Designing an antibody Fv against an anti-sigma factor antagonist

The target is an anti-sigma factor antagonist from Candidatus Kryptonia, possibly a single domain of the full protein. The site is a largely helical surface with a hydrophobic middle, bordered by loops and charged side chains.

Target sequence: MAKREREKNFDVEIEEKNSVKVLNLRGYLDAYTSLKFEEVMKKLVEGGSYKLVVNMKNLSYISSAGFGVFMAFVDEVRKNGGDIKFCCLSKKIDEIFELLGFKHIFSVLNSENEAIKSFEKVRVKNVKGRKK

Starting antibody Fv: VH: DVQLQESGPSLVKPSQTLSLTCSVTGDSRNSFLWSWIRKFPGNRLEYMGYVLSDGFTKYNPSLKSRISITRDTSKNQYYLDLNSVTTEDTATYYCANLFLEYWGQGTLVTVSA VL: DIVLTQSPATLSVTPGNSVSLSCRASQSVRDFLHWYQQKSHESPRLLIKYATMSESGIPSRFSGSGSGTDFTLSINSVETEDFGMYFCQQFRSSVRTFGGGTKLEIK

Predicted starting complex, target first:
């Protein structure tokens, strides 16, 4: 009964973990609420945050305009050495990503920890004993 | 917000390539995936496929060998090419965004000798 | 392909009365079903998304219900501007498909 079927508003909470900004989305990301979200993304990217994880666990709905916010920033983020990675997709949203080819564009990971860790590259590589 | 408009020839001869343009104006943040849909005489609608702004496409398997959807992001234009048309390709052609929330006005293309 | 069967093909109604339009899918599409209205000489207009969610700006007399294989679009107190074609559309599979439509006409 007390379900969340109703969450019509949109909210985003930002956390920083291991130099990665984690955006926890909640509610409905539609043509109206995407304007608010675009401002959030703009401030992050202008402030130099280029390692972004989008946690979709509590997102109930996303429209074309919602996806468009990510598309609007991904090139700039990648040009600056970062990425926009997604995690914790519901079954429904995961299927939408698959249907629309978004996994061709974006990395989608099963958990937030995996997504954060995916920004850690070096494990060394050996390259350490190498040249440069 | 977003407005879409199809343009192209209204008459195409059999065996030729049908080529249409979708011009998009308005808030580009709201759209990055464009679809083509056609409506046959008799009101049957068929989803043809889509293109993403980075050029990735996906096509209805029934059209796979004949269809090409491309884009020019600098002009905010998206293109449909359908090769080797027959009279059965006569239809009104629409472009629309990702979830078909915004549709163009449609353009009738008749395939006839 | 997932076949969507709409019934009735034509529905005649006097303005002021209420109607229900049916869409049945050949296999479950869960709630991945949209409803569209298309009036003469116009492009399709999205009314209901995900079976039950009204699109912004759509009059409240339109509502959708159902999930799985059986879906209904209801129009309470039909107005003269509501006459035209109504289509359901599924996108649960990679090949999106549309129903054959229901024509709503004045009685």
């Amino acid at each position: 009964m007390a379900k969340r079927e109703r969450e019509k508003n949109f909210d985003v909470e930002i956390e920083e973990k291991n130099s990665v900004k984690v955006l926890n989305l909640r509610g409905y990301l539609d043509a109206y609420t995407s304007l608010k979200f675009e401002e959030v993304m703009k401030k992050l990217v202008e402030g130099g945050s280029y390692k972004l994880v989008v946690n979709m666990k509590n997102l109930s709905y996303i429209s074309s305009a919602g996806f468009g916010v990510f598309m609007a920033f991904v090139d700039e983020v990648r040009k600056n050495g970062g990425d926009i990675k997604f995690c914790c997709l519901s079954k429904k949203i995961d299927e939408i990503f698959e249907l629309l080819g978004f996994k061709h564009i974006f990395s989608v990971l099963n958990s937030e920890n995996e997504a954060i860790k995916s920004f850690e590259k070096v494990r060394v590589k050996n390259v350490k004993g190498r040249k440069k | 917000d977003v407005q879409l408009q199809e343009s192209g020839p209204s008459l195409v001869k059999p065996s030729q390539t049908l080529s249409l343009t979708c011009s998009v104006t308005g808030d580009s943040r709201n759209s990055f995936l464009w679809s083509w849909i056609r409506k046959f005489p008799g009101n049957r609608l068929e989803y043809m496929g889509y293109v993403l702004s980075d050029g990735f496409t996906k096509y209805n398997p029934s059209l796979k060998s004949r269809i090409s959807i491309t884009r020019d992001t600098s002009k905010n234009q998206y293109y449909l090419d359908l090769n080797s048309v027959t009279t059965e390709d006569t239809a009104t052609y629409y472009c629309a965004n990702l979830f078909l929330e915004y549709w163009g006005q449609g353009t009738l293309v008749t395939v006839s000798a | 392909d997932i076949v969507l069967t709409q019934s009735p093909a034509t529905l005649s109604v006097t303005p002021g009365n209420s109607v229900s339009l049916s869409c049945r899918a050949s296999q479950s599409v869960r709630d991945f079903l949209h409803w569209y209205q298309q009036k003469s000489h116009e492009s399709p207009r999205l009314l209901i998304k995900y079976a039950t969610m009204s699109e912004s700006g759509i009059p409240s007399r339109f509502s959708g219900s159902g999930s799985g294989t059986d879906f209904t679009l209801s129009i309470n107190s039909v107005e003269t501007e509501d006459f035209g074609m109504y289509f359901c559309q599924q996108f649960r599979s990679s090949v999106r498909t549309f129903g054959g439509g229901t024509k709503l006409e004045i009685k």

Numbering runs sequentially along each chain and follows no antibody convention. All structures and binding outcomes here come from computation, with nothing measured. Each variant is built on and compared with the incumbent, the best design so far.

The first variant has asparagine in place of light-chain Tyr50 and isoleucine in place of light-chain Arg96. The tyrosine, in CDR-L2, packs against target Tyr61, Lys92 and Ile96, while the arginine only grazes target Leu100. Predicted affinity falls sharply. Asparagine barely reaches Tyr61 and Lys92, and isoleucine finds no steady partner. Losing the ring is a likely cause, though the paired mutations leave this open.

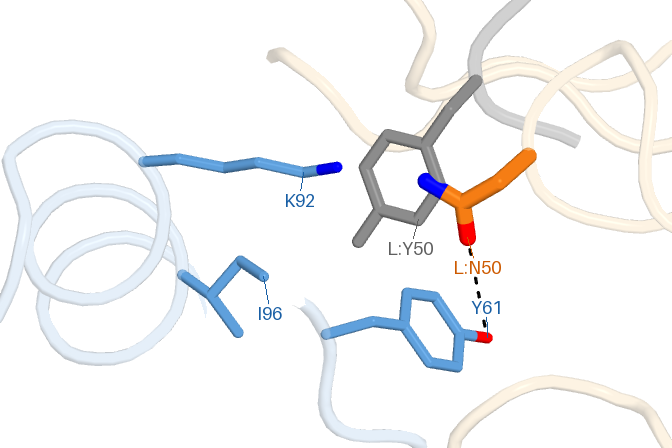
Asparagine (orange) in place of light-chain Tyr50 (gray), with target Tyr61, Lys92 and Ile96 (blue). In every panel, a dashed line is a polar contact in that particular model; some don't hold up in repeat predictions, and the text doesn't count them.

Threonine in place of light-chain Tyr50 changes that same ring alone. This variant also scores far below the incumbent. Threonine keeps the contact with target Tyr61 but misses Lys92 and Ile96, and light-chain Lys49 loses its hydrogen bond to Tyr61. A short side chain apparently cannot span this patch.

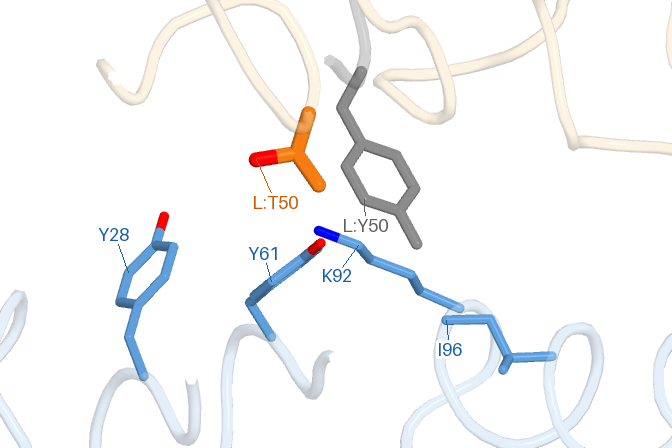
Threonine in place of light-chain Tyr50, with target Tyr61, Lys92 and Ile96.

In CDR-H2, aspartate goes in place of heavy-chain Leu52, which packs on target Ile105. The mutation is predicted to weaken binding. Aspartate hardly touches Ile105, and other heavy-chain packing on target Leu100 and Phe67 disappears. A carboxylate is costly to strip of water and probably gains little on this greasy surface.

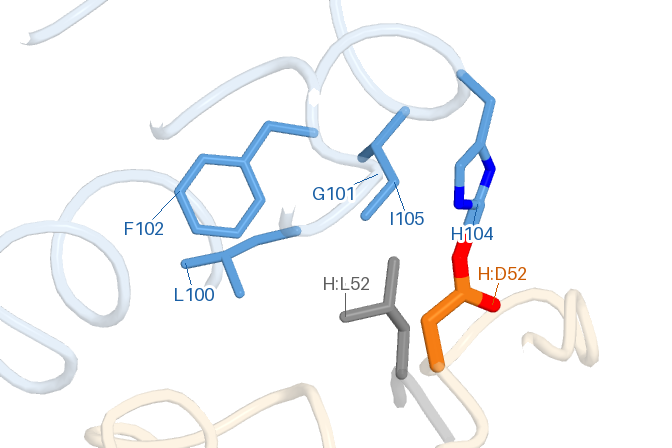
Aspartate in place of heavy-chain Leu52, near target Phe102 and Ile105.

Next comes aspartate in place of light-chain Lys49, a framework residue that both packs against and hydrogen-bonds to target Tyr61. Predicted affinity is lower. Aspartate still makes a hydrogen bond, but the packing goes and the pose shifts, costing heavy-chain contacts with target Phe67, Gly68 and Leu100. Lysine's long hydrocarbon stem may help seat the antibody.

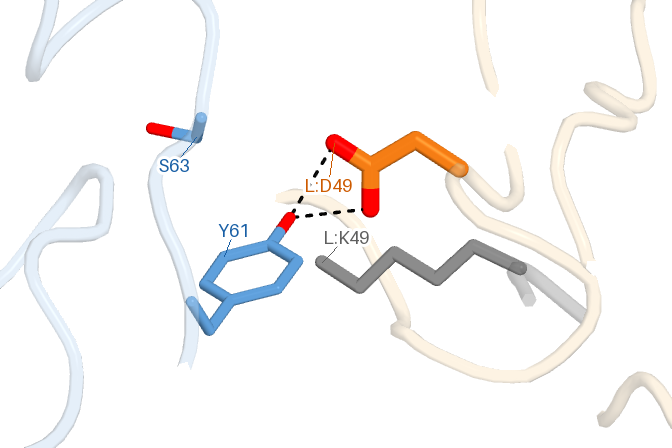
Aspartate in place of light-chain Lys49, with target Tyr61 and Ser63.

Another variant combines asparagine in place of heavy-chain Arg29 with histidine in place of light-chain Phe32. The arginine lies against target Glu38, and the phenylalanine against target Lys92, Glu95 and Ile96. It ranks far worse. No reliable binding arrangement emerges, so contacts cannot show which mutation is responsible.

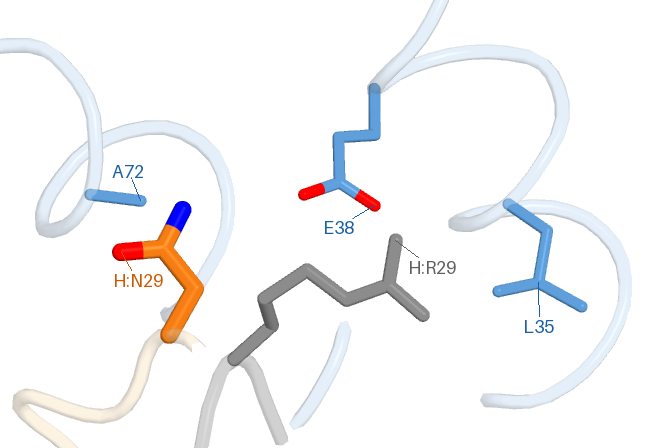
Asparagine in place of heavy-chain Arg29, overlaid on the earlier design's pose near target Leu35 and Glu38.

Leucine in place of heavy-chain Tyr50 is paired with tyrosine in place of heavy-chain Phe99. Tyr50 packs on target Leu100 and hydrogen-bonds to the target backbone from Leu99 to Gly101. Phe99, in CDR-H3, touches target Ser63, Ser64, Phe67, Ile96 and Leu100, and its backbone hydrogen-bonds to Ser64. Predicted affinity falls. The leucine makes no steady contact, while the new tyrosine bonds to the target's Ile62 backbone and loses the hydrophobic partners. Removing one hydroxyl or adding the other could each be costly.

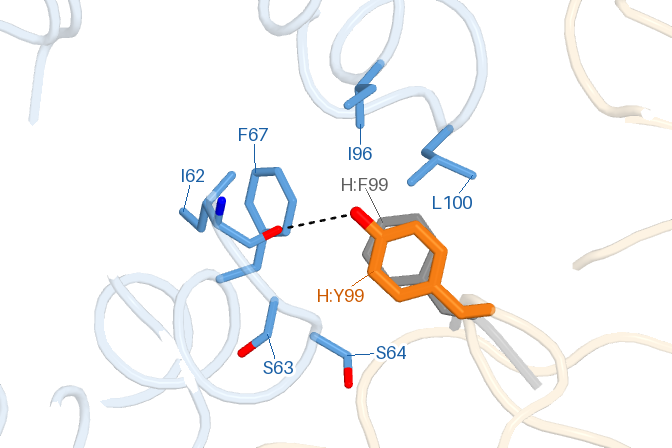
Tyrosine in place of heavy-chain Phe99, with target Ile62, Ser64, Phe67 and Leu100.

Asparagine in place of heavy-chain Arg29, the neighbor of target Glu38, returns with glutamine in place of light-chain Tyr50, the ring against target Tyr61, Lys92 and Ile96. Predicted affinity is much lower, and the placement of the antibody is uncertain. Given the threonine result, losing the ring could be enough to explain this.

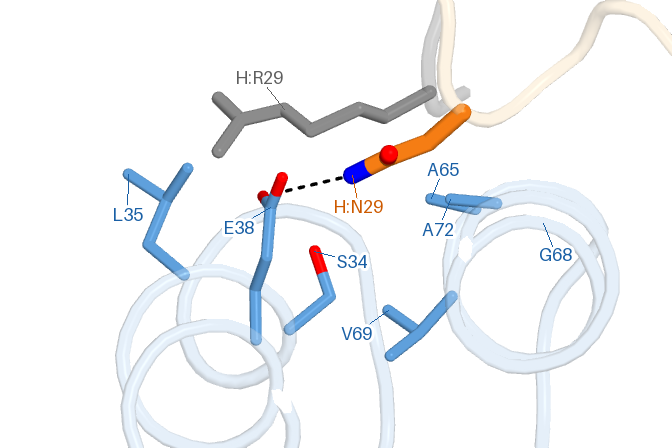
Asparagine in place of heavy-chain Arg29, near target Leu35 and Glu38.

Isoleucine in place of heavy-chain Arg29, again beside target Glu38, comes with aspartate in place of light-chain Arg30, which forms a salt bridge with target Glu95 and sits near target Lys91. The pair is predicted to weaken binding greatly. There is no dependable pose to inspect, although both mutations remove a positive charge facing a glutamate.

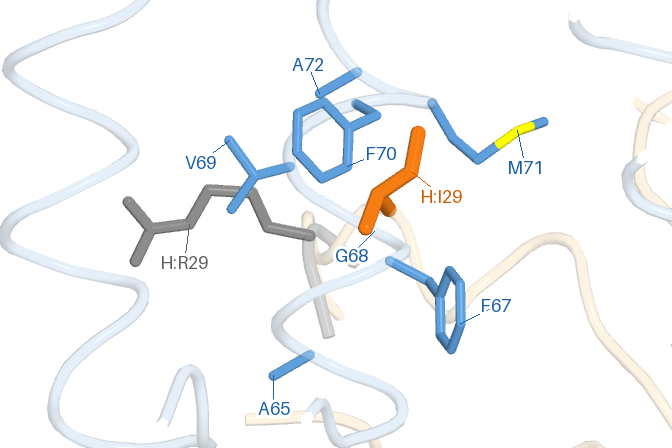
Isoleucine in place of heavy-chain Arg29, overlaid on the earlier design's pose near target Ala65, Gly68 and Ala72.

Leucine in place of heavy-chain Tyr50, which bonds to the target backbone around Leu100, now accompanies glycine in place of light-chain Asp31, the salt-bridge partner of target Lys92. The variant scores below the incumbent. Leucine only brushes Leu100, and glycine has no steady contact. Neither can supply the original polar interaction, so both may contribute.

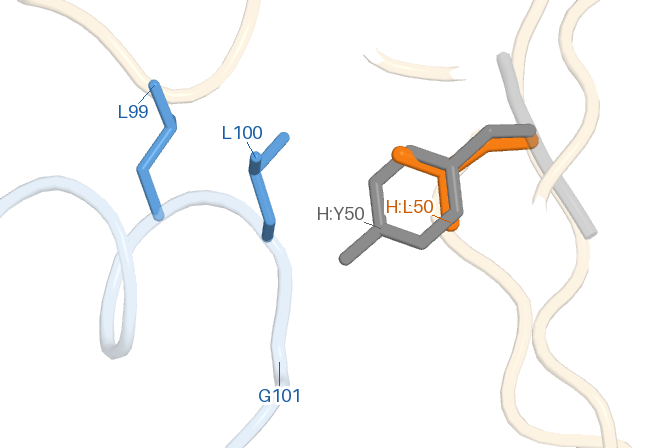
Leucine in place of heavy-chain Tyr50, with target Leu99, Leu100 and Gly101.

The next variant has arginine in place of heavy-chain Phe32, which packs on target Phe67, Gly68, Met71 and Phe102, and isoleucine in place of heavy-chain Leu52, which touches target Ile105. Predicted affinity rises, and this becomes the incumbent with both mutations. Arginine lies against target Ala72, while isoleucine reaches Phe102 as well as Ile105. Heavy-chain Leu33 trades target Leu100 for Phe102, and heavy-chain Glu101 gains a hydrogen bond to the target's Ser64 backbone. The benefit may come from this repacking, and neither mutation can be credited alone.

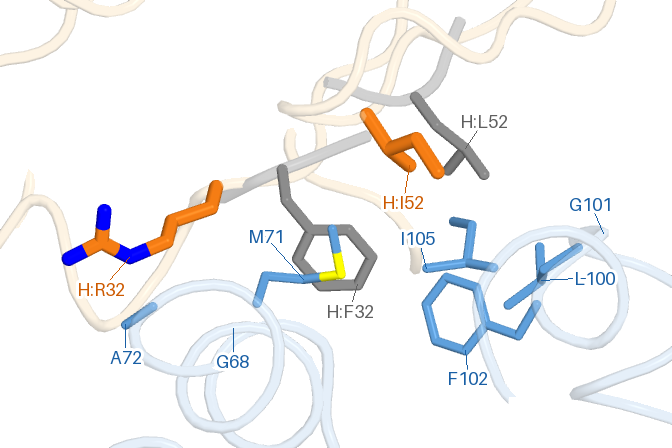
Arginine in place of heavy-chain Phe32 and isoleucine in place of heavy-chain Leu52, with target Met71, Ala72, Phe102 and Ile105.

Asparagine then goes in place of heavy-chain Leu98, and tyrosine in place of light-chain Asp31. The leucine packs on target Leu100 and Phe102 and bonds through its backbone to target Ser64, while the aspartate pairs with target Lys92. The variant ranks much worse and yields no trustworthy pose. A polar group in the hydrophobic middle and a lost salt bridge are both plausible causes.

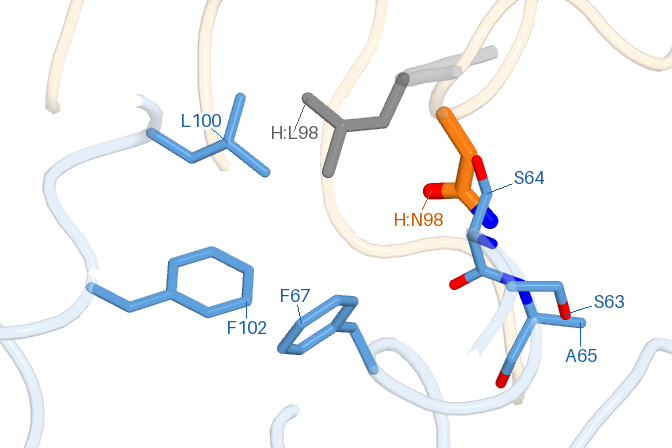
Asparagine in place of heavy-chain Leu98, overlaid on the earlier design's pose with target Ser64, Leu100 and Phe102.

Phenylalanine in place of heavy-chain Arg29, which in this incumbent forms a salt bridge with target Glu38, is combined with lysine in place of light-chain Ser56, which has no steady contact. Predicted affinity falls steeply. The ring packs on Glu38 but cannot pair with its charge, and the lysine just grazes target Asp30 and Tyr32. The missing charge is the likelier cause, though it is not isolated.

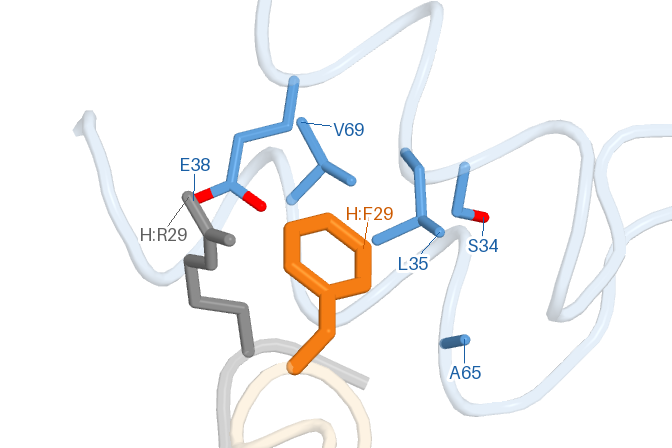
Phenylalanine in place of heavy-chain Arg29, with target Leu35 and Glu38.

Another pair is asparagine in place of heavy-chain Arg32, which rests on target Ala72, and aspartate in place of heavy-chain Asn97, which rests on target Ser64. Predicted affinity is lower. The new asparagine loses Ala72, although heavy-chain Ser31 picks up contacts there. Aspartate hydrogen-bonds to Ser64, but heavy-chain Glu101 stops doing so, perhaps because the carboxylates compete for the serine.

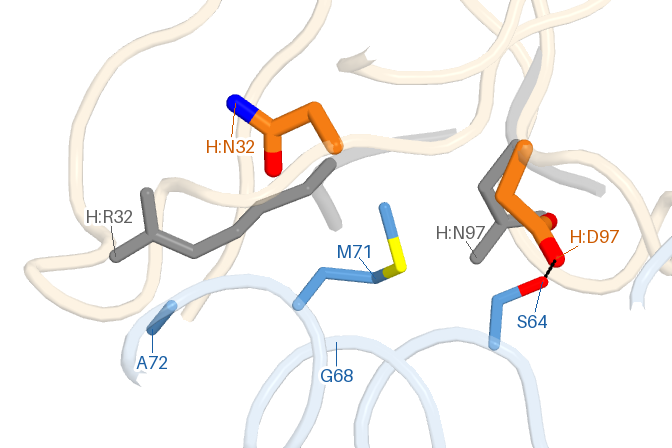
Asparagine in place of heavy-chain Arg32 and aspartate in place of heavy-chain Asn97, with target Ser64 and Ala72.

Leucine in place of heavy-chain Phe99, which packs among target Ser63, Ser64, Phe67, Ile96 and Leu100, comes with lysine in place of light-chain Ser94, which skims target Leu99. The pair is predicted to strengthen binding, and both mutations pass into the new incumbent. Leucine keeps the packing on Ser63 and Leu100 and the backbone bond to Ser64, while lysine has no steady contact. A smaller nonpolar side chain may fit more easily, but the contacts alone do not explain the gain.

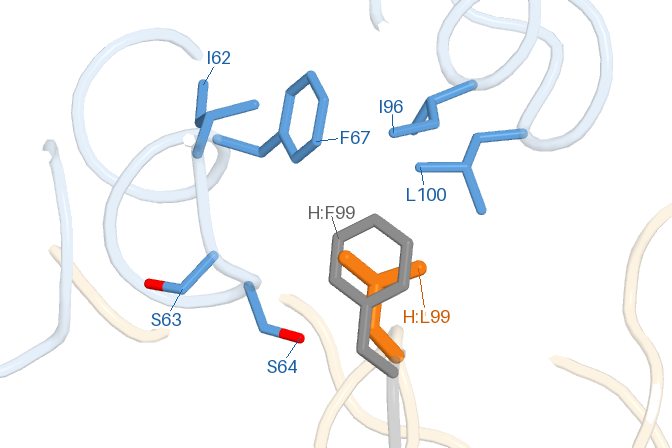
Leucine in place of heavy-chain Phe99, with target Ser63, Ser64 and Leu100.

Asparagine in place of heavy-chain Lys58, which barely meets target Leu99, is joined by aspartate in place of light-chain Arg30, the partner of target Glu95. Predicted affinity is about unchanged, and the incumbent stays. Asparagine remains peripheral, and aspartate now sits near the like charge of Glu95. Losing the salt bridge may be offset by relieving repulsion from target Lys91. This hints that the Arg29 mutation mattered more when this aspartate was tried earlier, although the background differs.

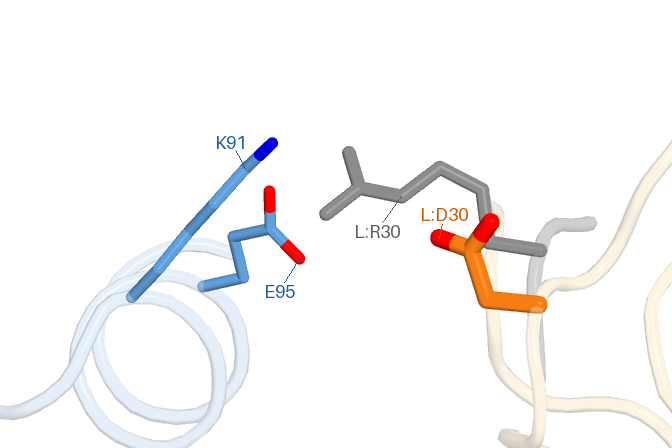
Aspartate in place of light-chain Arg30, with target Lys91 and Glu95.

Arginine goes in place of heavy-chain Gly55, a CDR-H2 residue with no steady target contact. The variant scores above the incumbent and replaces it. Arginine makes no steady contact either, though heavy-chain Asn30 now packs on target Ala65. An effect on loop shape or long-range charge is possible, but the cause is unclear.

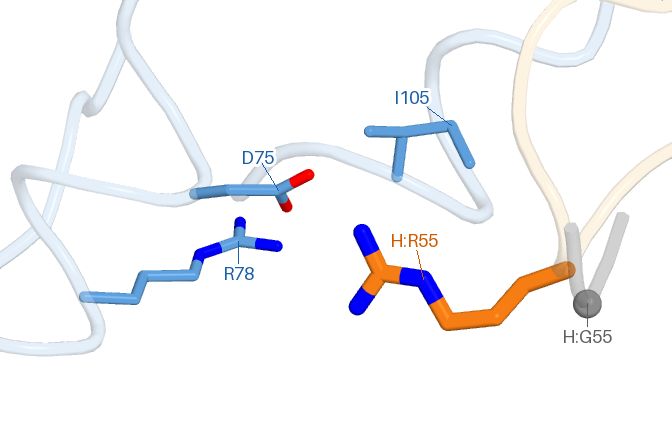
Arginine in place of heavy-chain Gly55, with target Asp75, Arg78 and Ile105.

Glutamine in place of heavy-chain Phe56, which packs on target Gly101 and His104, is paired with valine in place of light-chain Lys49, which packs on and bonds to target Tyr61. Predicted affinity is far lower. Glutamine only grazes the ring's former partners, and valine packs without the hydrogen bond. Heavy-chain Arg32 also leaves target Ala72. These losses apparently outweigh a new salt bridge between heavy-chain Arg55 and target Asp75.

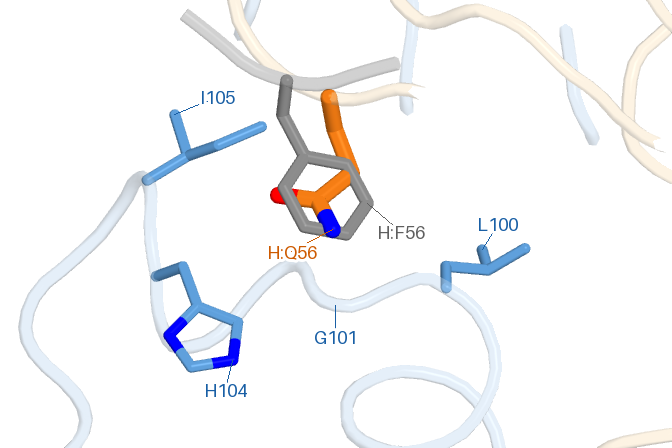
Glutamine in place of heavy-chain Phe56, with target Gly101 and His104.

The best design overall carries heavy-chain Arg32, Ile52, Arg55 and Leu99 with light-chain Lys94. It ranks far better than the start, and its interface is predicted with confidence.

Final sequence: VH: DVQLQESGPSLVKPSQTLSLTCSVTGDSRNSRLWSWIRKFPGNRLEYMGYVISDRFTKYNPSLKSRISITRDTSKNQYYLDLNSVTTEDTATYYCANLLLEYWGQGTLVTVSA VL: DIVLTQSPATLSVTPGNSVSLSCRASQSVRDFLHWYQQKSHESPRLLIKYATMSESGIPSRFSGSGSGTDFTLSINSVETEDFGMYFCQQFRSKVRTFGGGTKLEIK

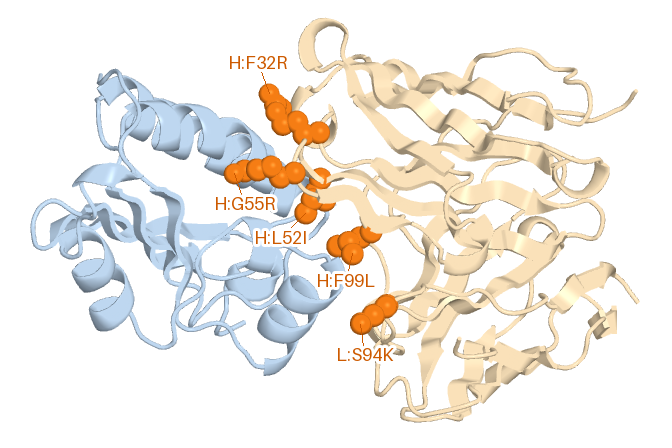
The final complex, with the target pale blue, the binder pale orange and side chains that differ from the start as orange spheres.

The predictions favor nonpolar side chains over the target's hydrophobic middle, from Phe67 and Met71 to Leu100, Phe102 and Ile105. Heavy-chain Leu33, Ile52, Leu98 and Leu99 cover it, with Phe56 beside target His104. Bigger is not always better, since the preferred design gives up the rings at heavy-chain positions 32 and 99.

Around this middle, they favor light-chain Tyr50 across target Tyr61, Lys92 and Ile96, and light-chain Lys49 both packing on and bonding to Tyr61. Evidence from paired mutations also supports heavy-chain Tyr50 for the backbone at target Leu100, heavy-chain Arg29 facing target Glu38, light-chain Asp31 facing target Lys92, and preserving the CDR-H3 hydrogen bonds to target Ser64. Light-chain position 30 looks more tolerant, and heavy-chain position 55 prefers arginine to glycine without a direct contact.

The changes most clearly disfavored are shrinking light-chain Tyr50 and putting aspartate at heavy-chain position 52 or light-chain position 49. A new hydrogen bond or salt bridge is not predicted to help when it comes at the expense of existing packing and polar contacts.